# Shaping a nanobody against OLC1v1007935C1

## The starting design and how it sits

The target is OLC1v1007935C1 from Oldenlandia corymbosa var. corymbosa, possibly a single domain of that protein, and the binder is a 118-residue nanobody. Every structure and outcome here reflects how a structure prediction model sees the interface, and none comes from the bench.

Target sequence: MTCFTPNSVTITLILIIRLWCGFVNSTPNTTIDKEVCSGGTYLAGDPYTNSVAYVLDEVMINTPYSPGYQYGVFSPFLNSPALGFGGCAQFLSPLECSSCMVAAFNEVLKRCCGYVSGAVILTDCSIGYKDIEPDL

Starting nanobody: QVQLVESGGGLVQAGGSLRLSCAASGSTSGLIAMGWYRQAPGKQRDFLAVISVNGNTRYADSVKGRFTISRDNAKNTAYLQMNSLKVEDTAVYYCAAWIFTGDAKAYWGQGTQVTVSS

Numbering runs sequentially along each chain and follows no antibody scheme.

The nanobody lies across a face of target strands and the loops beside them. In CDR1, Ile32 and Ala33 rest on a hydrophobic patch formed by the target's Phe74, Leu83 and Phe85. CDR2 follows the strand that carries target Gly72, with Ser52 and Asn54 hydrogen bonding to that glycine's backbone, while Arg58 reaches the backbone of the next loop. In CDR3, Trp98 covers target Leu83, Lys130 and Ile132, and Phe100 lies against Phe85, Ala119, Ile121 and Ser126. The framework takes part too, with Tyr37, Arg45 and Trp108 gathered around target Pro134.

Each trial makes one mutation in the parent sequence, meaning the best design up to that point.

## CDR2 and CDR3 on the target's strands

Trial 1 makes S52D in CDR2, and the variant is less likely to bind, by the model. Ser52 hydrogen bonds to the backbone of target Gly72 and fits against that residue and Phe74. The aspartate only grazes Gly72 and Val73, and the binder's Asn54 loses its own bond to Gly72. A carboxylate is costly to bury and normally cannot donate a hydrogen bond, so it is probably a poor substitute for a small hydroxyl here.

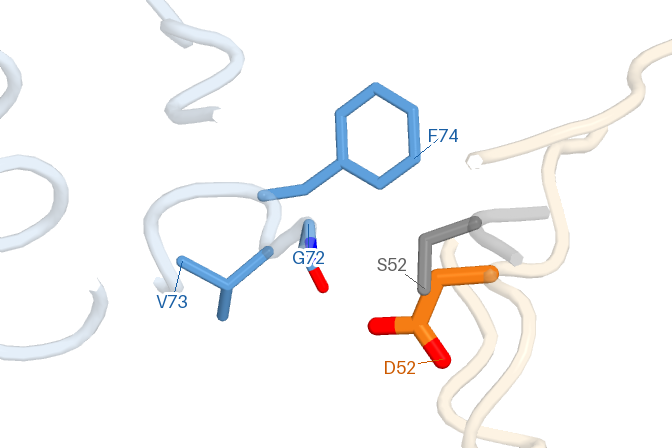
S52D beside target Gly72, Val73 and Phe74, with the old side chain in gray, the new one in orange and the target's residues in blue. The close-ups each come from a single predicted structure, whose polar contacts are dashed; the text goes by what most predictions agree on, which may be fewer bonds.

Trial 2, D103V in CDR3, is expected to give a weaker binder. Asp103 leans on target Val36, which might suggest that a hydrophobic residue would do well, yet the valine makes no lasting contact with the target. Its branched side chain may suit the loop's shape less well, or the aspartate's charge may matter.

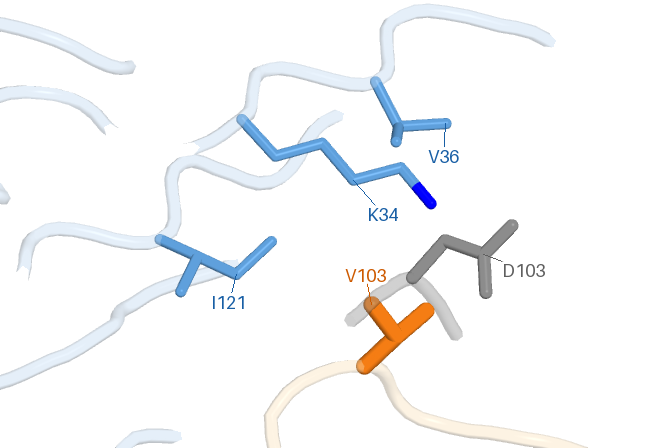
D103V with target Lys34, Val36 and Ile121.

Trial 3 returns to CDR2 with V53R, and the model finds this design more likely to bind. Val53 only skims target Tyr71 and Gly72, whereas the long, polar arginine hydrogen bonds to the backbone of Gln70. The rest of the interface adjusts as well. The binder's Phe100 gains packing on target Gln70 and Gly87, and its Gly102 backbone bonds to target Ser126. In exchange, binder Ile32 leaves Leu83 and Phe85, and Ser52 gives up its bond to Gly72. The benefit may come from this reseating as much as from the arginine's own bond. V53R is carried forward.

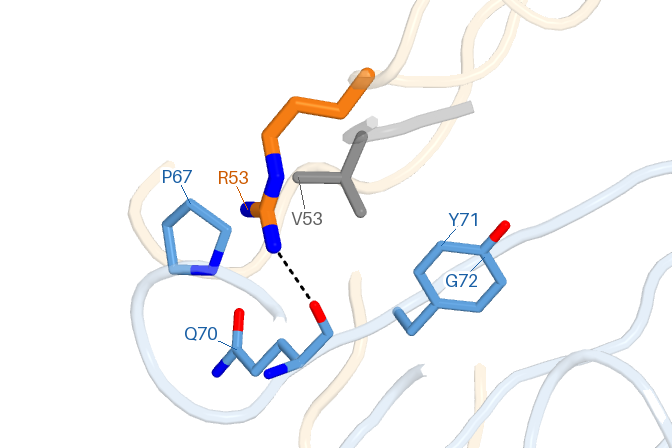
V53R with target Pro67, Gln70, Tyr71 and Gly72.

With N56S in trial 4, also in CDR2, the nanobody is predicted to be a much weaker binder. Asn56 hydrogen bonds to the backbone of target Phe74, and with serine there the model cannot place the nanobody with any confidence. Serine is polar too, but it is shorter and may simply fail to reach.

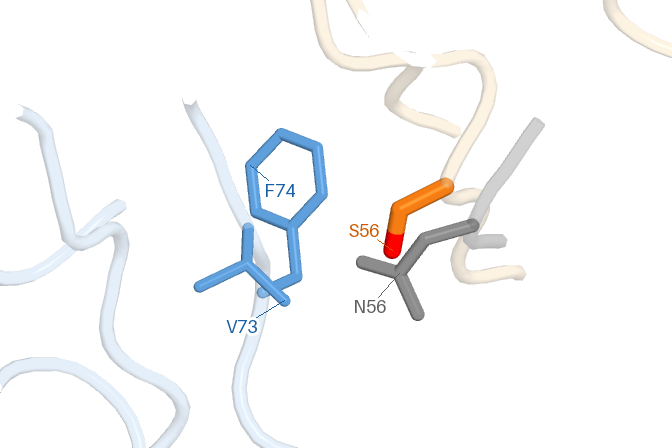
N56S next to target Val73 and Phe74.

Trial 5 lengthens the CDR3 acid with D103E, leaving the design far less likely to bind, by the model. In this parent sequence Asp103 sits loosely among target Val36, Phe85, Ala119, Ile121 and Lys130. The glutamate forms a salt bridge with target Lys34, which looks attractive in isolation. However, binder Phe100 loses Gln70 and Gly87, and Gly102 loses its bond to Ser126. Some starting contacts return, including binder Ile32 on Phe85 and the Ser52 bond to Gly72. Reaching for the lysine seems to pull CDR3 out of the seat it acquired with Arg53.

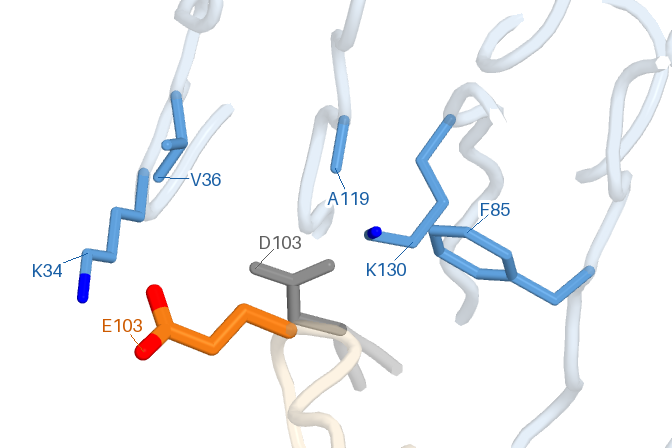
D103E among target Lys34, Val36, Phe85, Ala119 and Lys130.

## CDR1 and CDR2 near the target's Gly72 and Phe74

Trial 6 puts A33P into CDR1, and a far weaker binder is expected. Ala33 holds its methyl group against target Phe74, while the proline variant has no reliable placement on the target. Proline removes a backbone NH and restricts the chain, so it plausibly distorts the end of CDR1 just where it meets the aromatic ring.

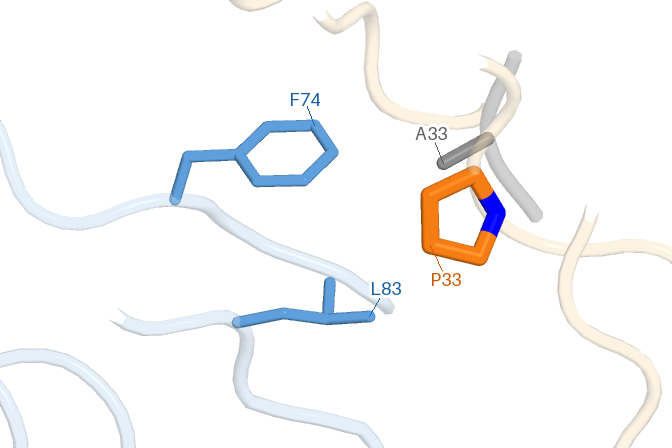
A33P with target Phe74 and Leu83.

In trial 7, S29V in CDR1 leaves the predicted chance of binding about the same. Serine and valine alike only brush target Gln70. Elsewhere, binder Ile32 regains Phe85 and Asn54 bonds to target Tyr71, without any clear benefit. Position 29 appears to lie at the rim of the interface, and the parent sequence keeps its serine.

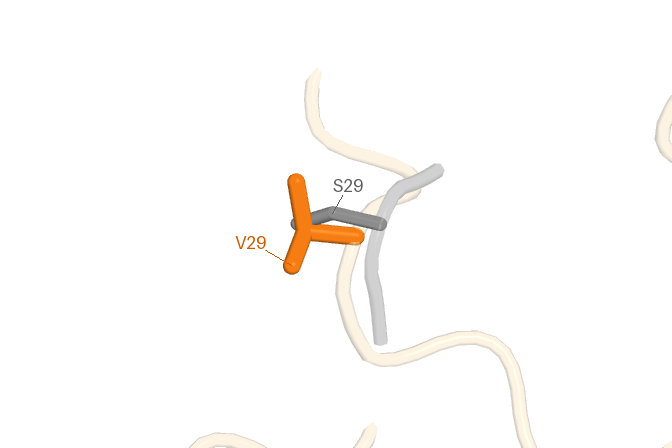
S29V, with no target residue close enough to be drawn.

Trial 8 tries S52I in CDR2, which the model judges much less likely to bind. Ser52 now rests on target Phe74, and a larger hydrophobic residue might seem a natural partner for that ring, but no convincing complex emerges. Since aspartate also fares worse here, the simplest reading is that this spot has room only for a small, uncharged side chain.

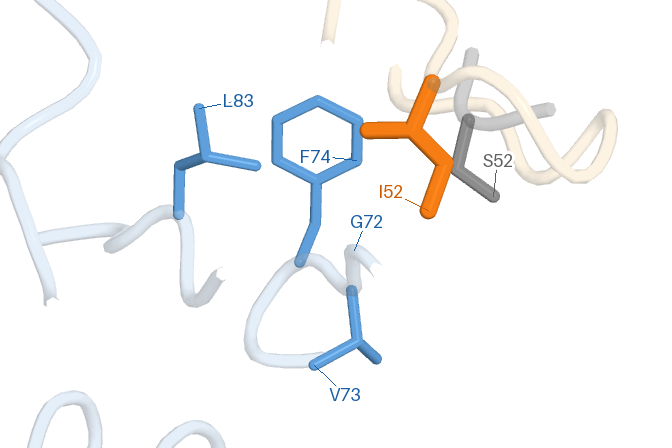
S52I with target Gly72, Val73, Phe74 and Leu83.

Trial 9 trims a CDR1 side chain with I32A, and the result is expected to be a much weaker binder. Ile32 lies over target Gly72, and the alanine variant finds no dependable position. A glycine leaves a shallow hollow in a strand's surface, which isoleucine can presumably fill and alanine cannot. The isoleucine may also support the neighbouring binder loops.

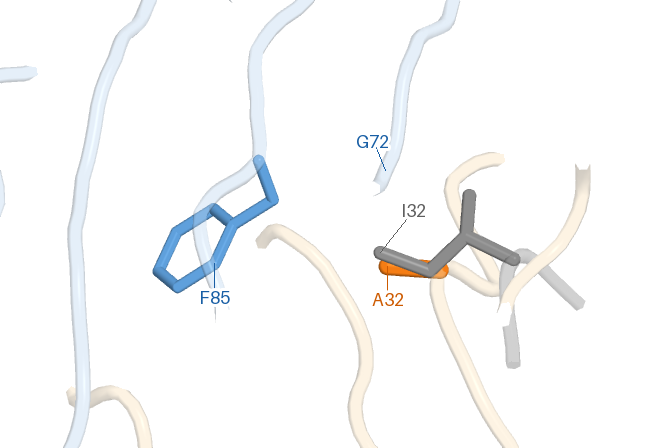
I32A with target Gly72 and Phe85.

## The middle of CDR3 and the CDR2 strands

Trial 10 adds a hydroxyl in CDR3 with F100Y, and the design is expected to be a stronger binder. Phe100 lies on target Gln70, Phe85, Gly86 and Gly87, where the glycines offer a flat bed for a ring. Tyrosine keeps all of that packing and adds hydrogen bonds to the Gly87 backbone and to Ser126. The binder's Trp98 also comes to rest on target Phe74. The likely advantage is that the ring keeps its fit while gaining polar partners already within reach. F100Y joins V53R in the parent sequence.

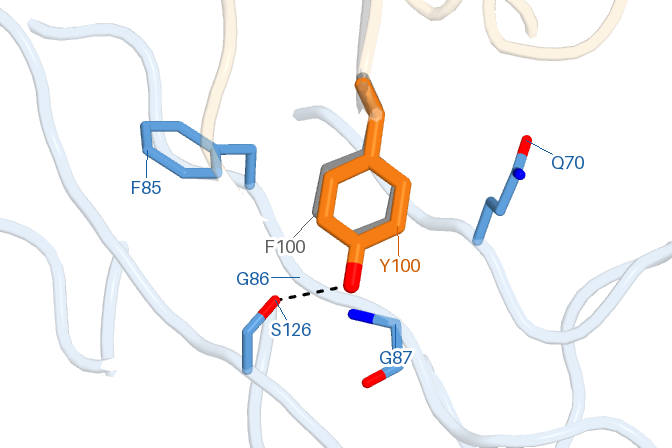
F100Y with target Gln70, Phe85, Gly86, Gly87 and Ser126.

Trial 11 repeats N56S on this new background, where it is less likely to bind, by the model. The asparagine's bond to the target Phe74 backbone disappears, and serine makes no consistent contact in its place. Binder Arg58 picks up a bond to the backbone of target Ser75, but that does not compensate. The penalty is milder than in trial 4, perhaps because Tyr100 helps hold the complex together.

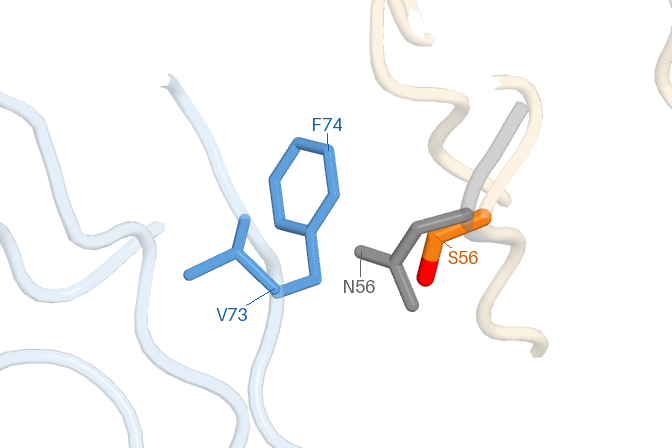
N56S on the Tyr100 background, beside target Val73 and Phe74.

Trial 12 places a larger polar residue at the same site, N56H, and the prediction is a weaker binder. Histidine makes only glancing contact with target Tyr71, Val73 and Phe74, and the backbone bond is again missing. With both a shorter and a bulkier replacement losing that bond, the length and geometry of the asparagine amide seem to be what count.

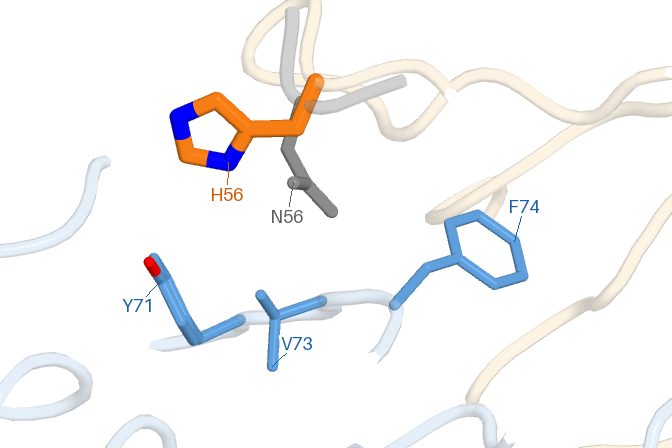
N56H with target Tyr71, Val73 and Phe74.

G102S, the CDR3 mutation in trial 13, makes binding far less likely in the model's view. Gly102 bonds through its backbone to target Ser126, while the serine loses that bond and merely grazes target Lys34. The disturbance spreads, as binder Arg45 comes off Pro134 and Asn56 loses its bond to Phe74. Glycine may permit a turn or a close approach that a side chain obstructs, so that the whole nanobody shifts.

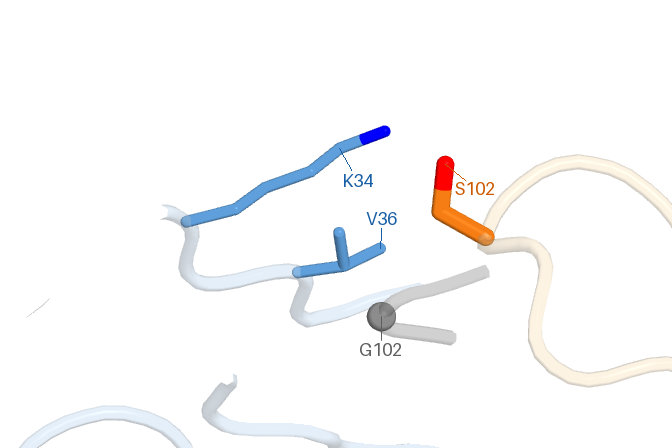
G102S near target Lys34 and Val36, with the old binder laid onto the new pose.

Trial 14 introduces V50Y at the base of CDR2, and this variant is expected to be a far weaker binder. Val50 nestles against target Phe74 and Ile132. With tyrosine, the model no longer settles on a trustworthy arrangement. The valine probably fills the available space already, and a large ring would hold the surfaces apart.

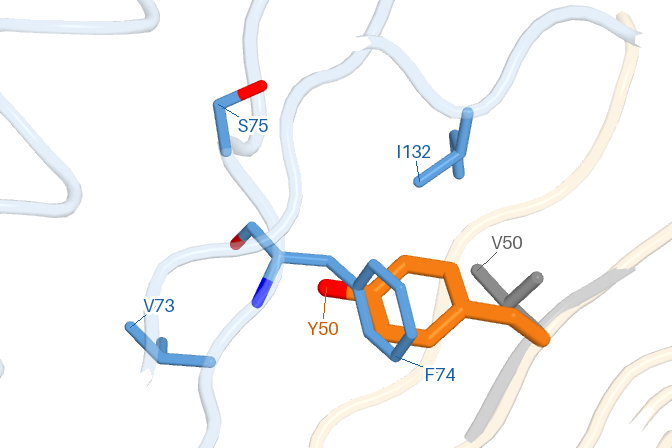
V50Y with target Val73, Phe74, Ser75 and Ile132, the variant laid onto the earlier design's pose.

## Around the three binding loops

Trial 15 makes A106R late in CDR3, and the nanobody is more likely to bind, by the model. Ala106 has no persistent contact with the target. Arginine reaches the target's C-terminal stretch, hydrogen bonding to the backbone of Ile132 and Glu133 and forming a salt bridge with Asp135. Binder Asn54 also gains a bond to target Tyr71. Exposed carbonyls and an acidic side chain are good partners for a guanidinium group, and unlike the salt bridge of Glu103, this one appears to come without sacrificing existing contacts. A106R is carried forward.

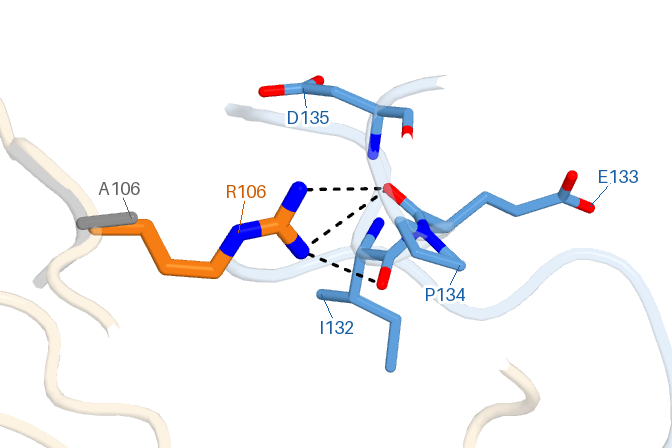
A106R with target Ile132, Glu133, Pro134 and Asp135.

Trial 16 revisits CDR1 with S29N, and the design is expected to bind about as well as the parent sequence. Asparagine, like serine, hardly engages target Gln70. Neither a hydrophobic nor a polar replacement makes a clear difference, which fits a peripheral position, and Ser29 stays.

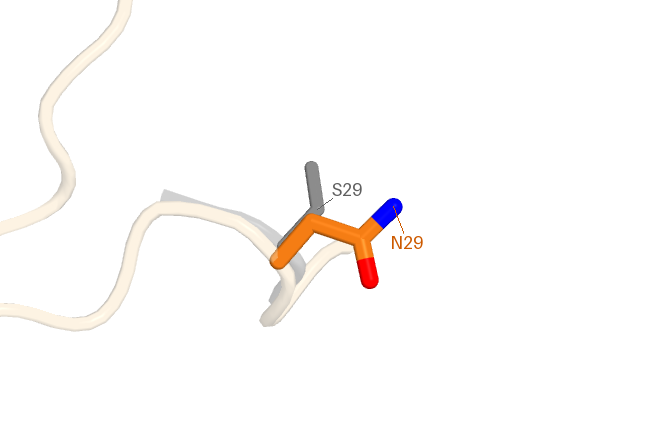
S29N, shown without target residues because none lies close enough.

In trial 17, I51P in CDR2 gives what is predicted to be a much weaker binder. Ile51 has only a marginal contact with target Phe74, so lost contact hardly explains why the model can no longer position the nanobody reliably. This residue typically points into a nanobody's core, and proline probably disrupts the strand that presents Val50, Ser52 and Arg53.

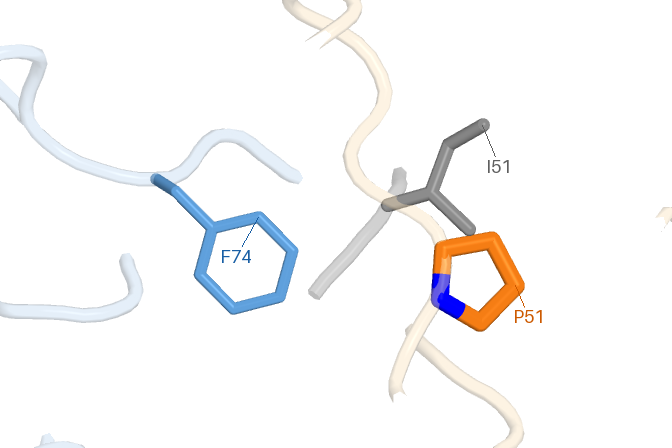
I51P beside target Phe74.

Trial 18 enlarges the CDR3 ring with Y100W, and the model rates the variant far less likely to bind. Tyr100 covers the target's Gln70, Phe85, Gly86 and Gly87. Tryptophan keeps Phe85 and a hydrogen bond to Ser126, but moves toward Ala119 and Ile121, abandoning Gln70 and both glycines. Binder Gly102 loses its bond to Ser126, Trp98 leaves Phe74, and Asn54 lets go of Tyr71. Meanwhile, Ala33 returns to target Leu83, and Ser52 and Asn54 bond to Gly72 again. Much as with D103E, the interface slides back toward its starting arrangement, probably because the indole does not fit where the smaller rings do.

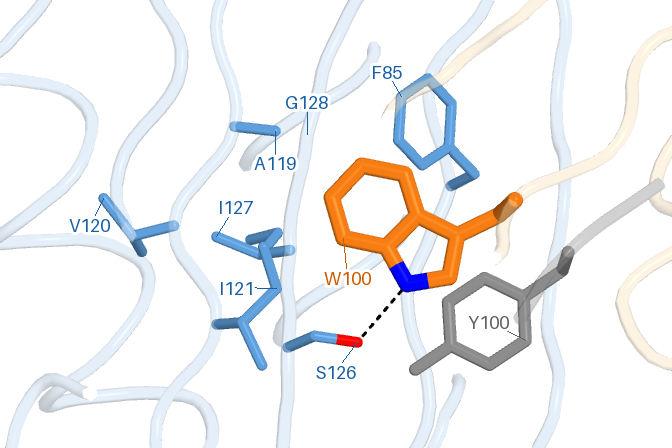
Y100W with target Phe85, Ala119, Val120, Ile121, Ser126, Ile127 and Gly128.

## What this target wants from a binder

The best design overall is that of trial 15, carrying V53R, F100Y and A106R. It is far more likely to bind than the starting nanobody, by the model, and its interface is predicted with confidence.

Final nanobody: QVQLVESGGGLVQAGGSLRLSCAASGSTSGLIAMGWYRQAPGKQRDFLAVISRNGNTRYADSVKGRFTISRDNAKNTAYLQMNSLKVEDTAVYYCAAWIYTGDAKRYWGQGTQVTVSS

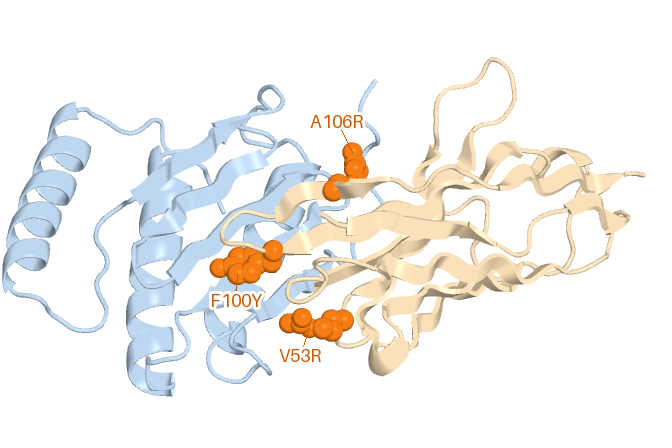
The whole final complex, with the target in pale blue, the binder in pale orange and the side chains that differ from the start as orange spheres.

The predictions favor a closely fitted centre around the target's Gly72, Phe74 and Ile132. The binder covers it with a substantial hydrophobic residue at Ile32 and compact side chains at Ala33, Val50 and Ser52. Trp98 and the framework's Tyr37, Arg45, Phe47 and Trp108 extend the packing toward target Pro134, although no trial tests them.

Around that centre, the model prefers polar groups that can reach the target's exposed backbone: Arg53 for Gln70, Asn56 for Phe74, and Arg106 for Ile132 and Glu133, with Asp135 supplying a complementary charge. The untested Arg58 does similar work at target Phe77 and Leu78. For the flat surface at target Gly86 and Gly87, tyrosine is the best of the rings tried at position 100. The loop beyond it does best with Gly102, which bonds to target Ser126, and Asp103, which pairs with target Lys130 in the final design. Position 29 tolerates both replacements tried.

The predictions argue against added bulk at binder positions 50, 52, 100 and 102, an acid at 52, trimming Ile32, replacing Asn56 or Asp103, and proline at 33 or 51. They favor a new contact most when it leaves CDR3 seated against the target's Gly87 and Ser126.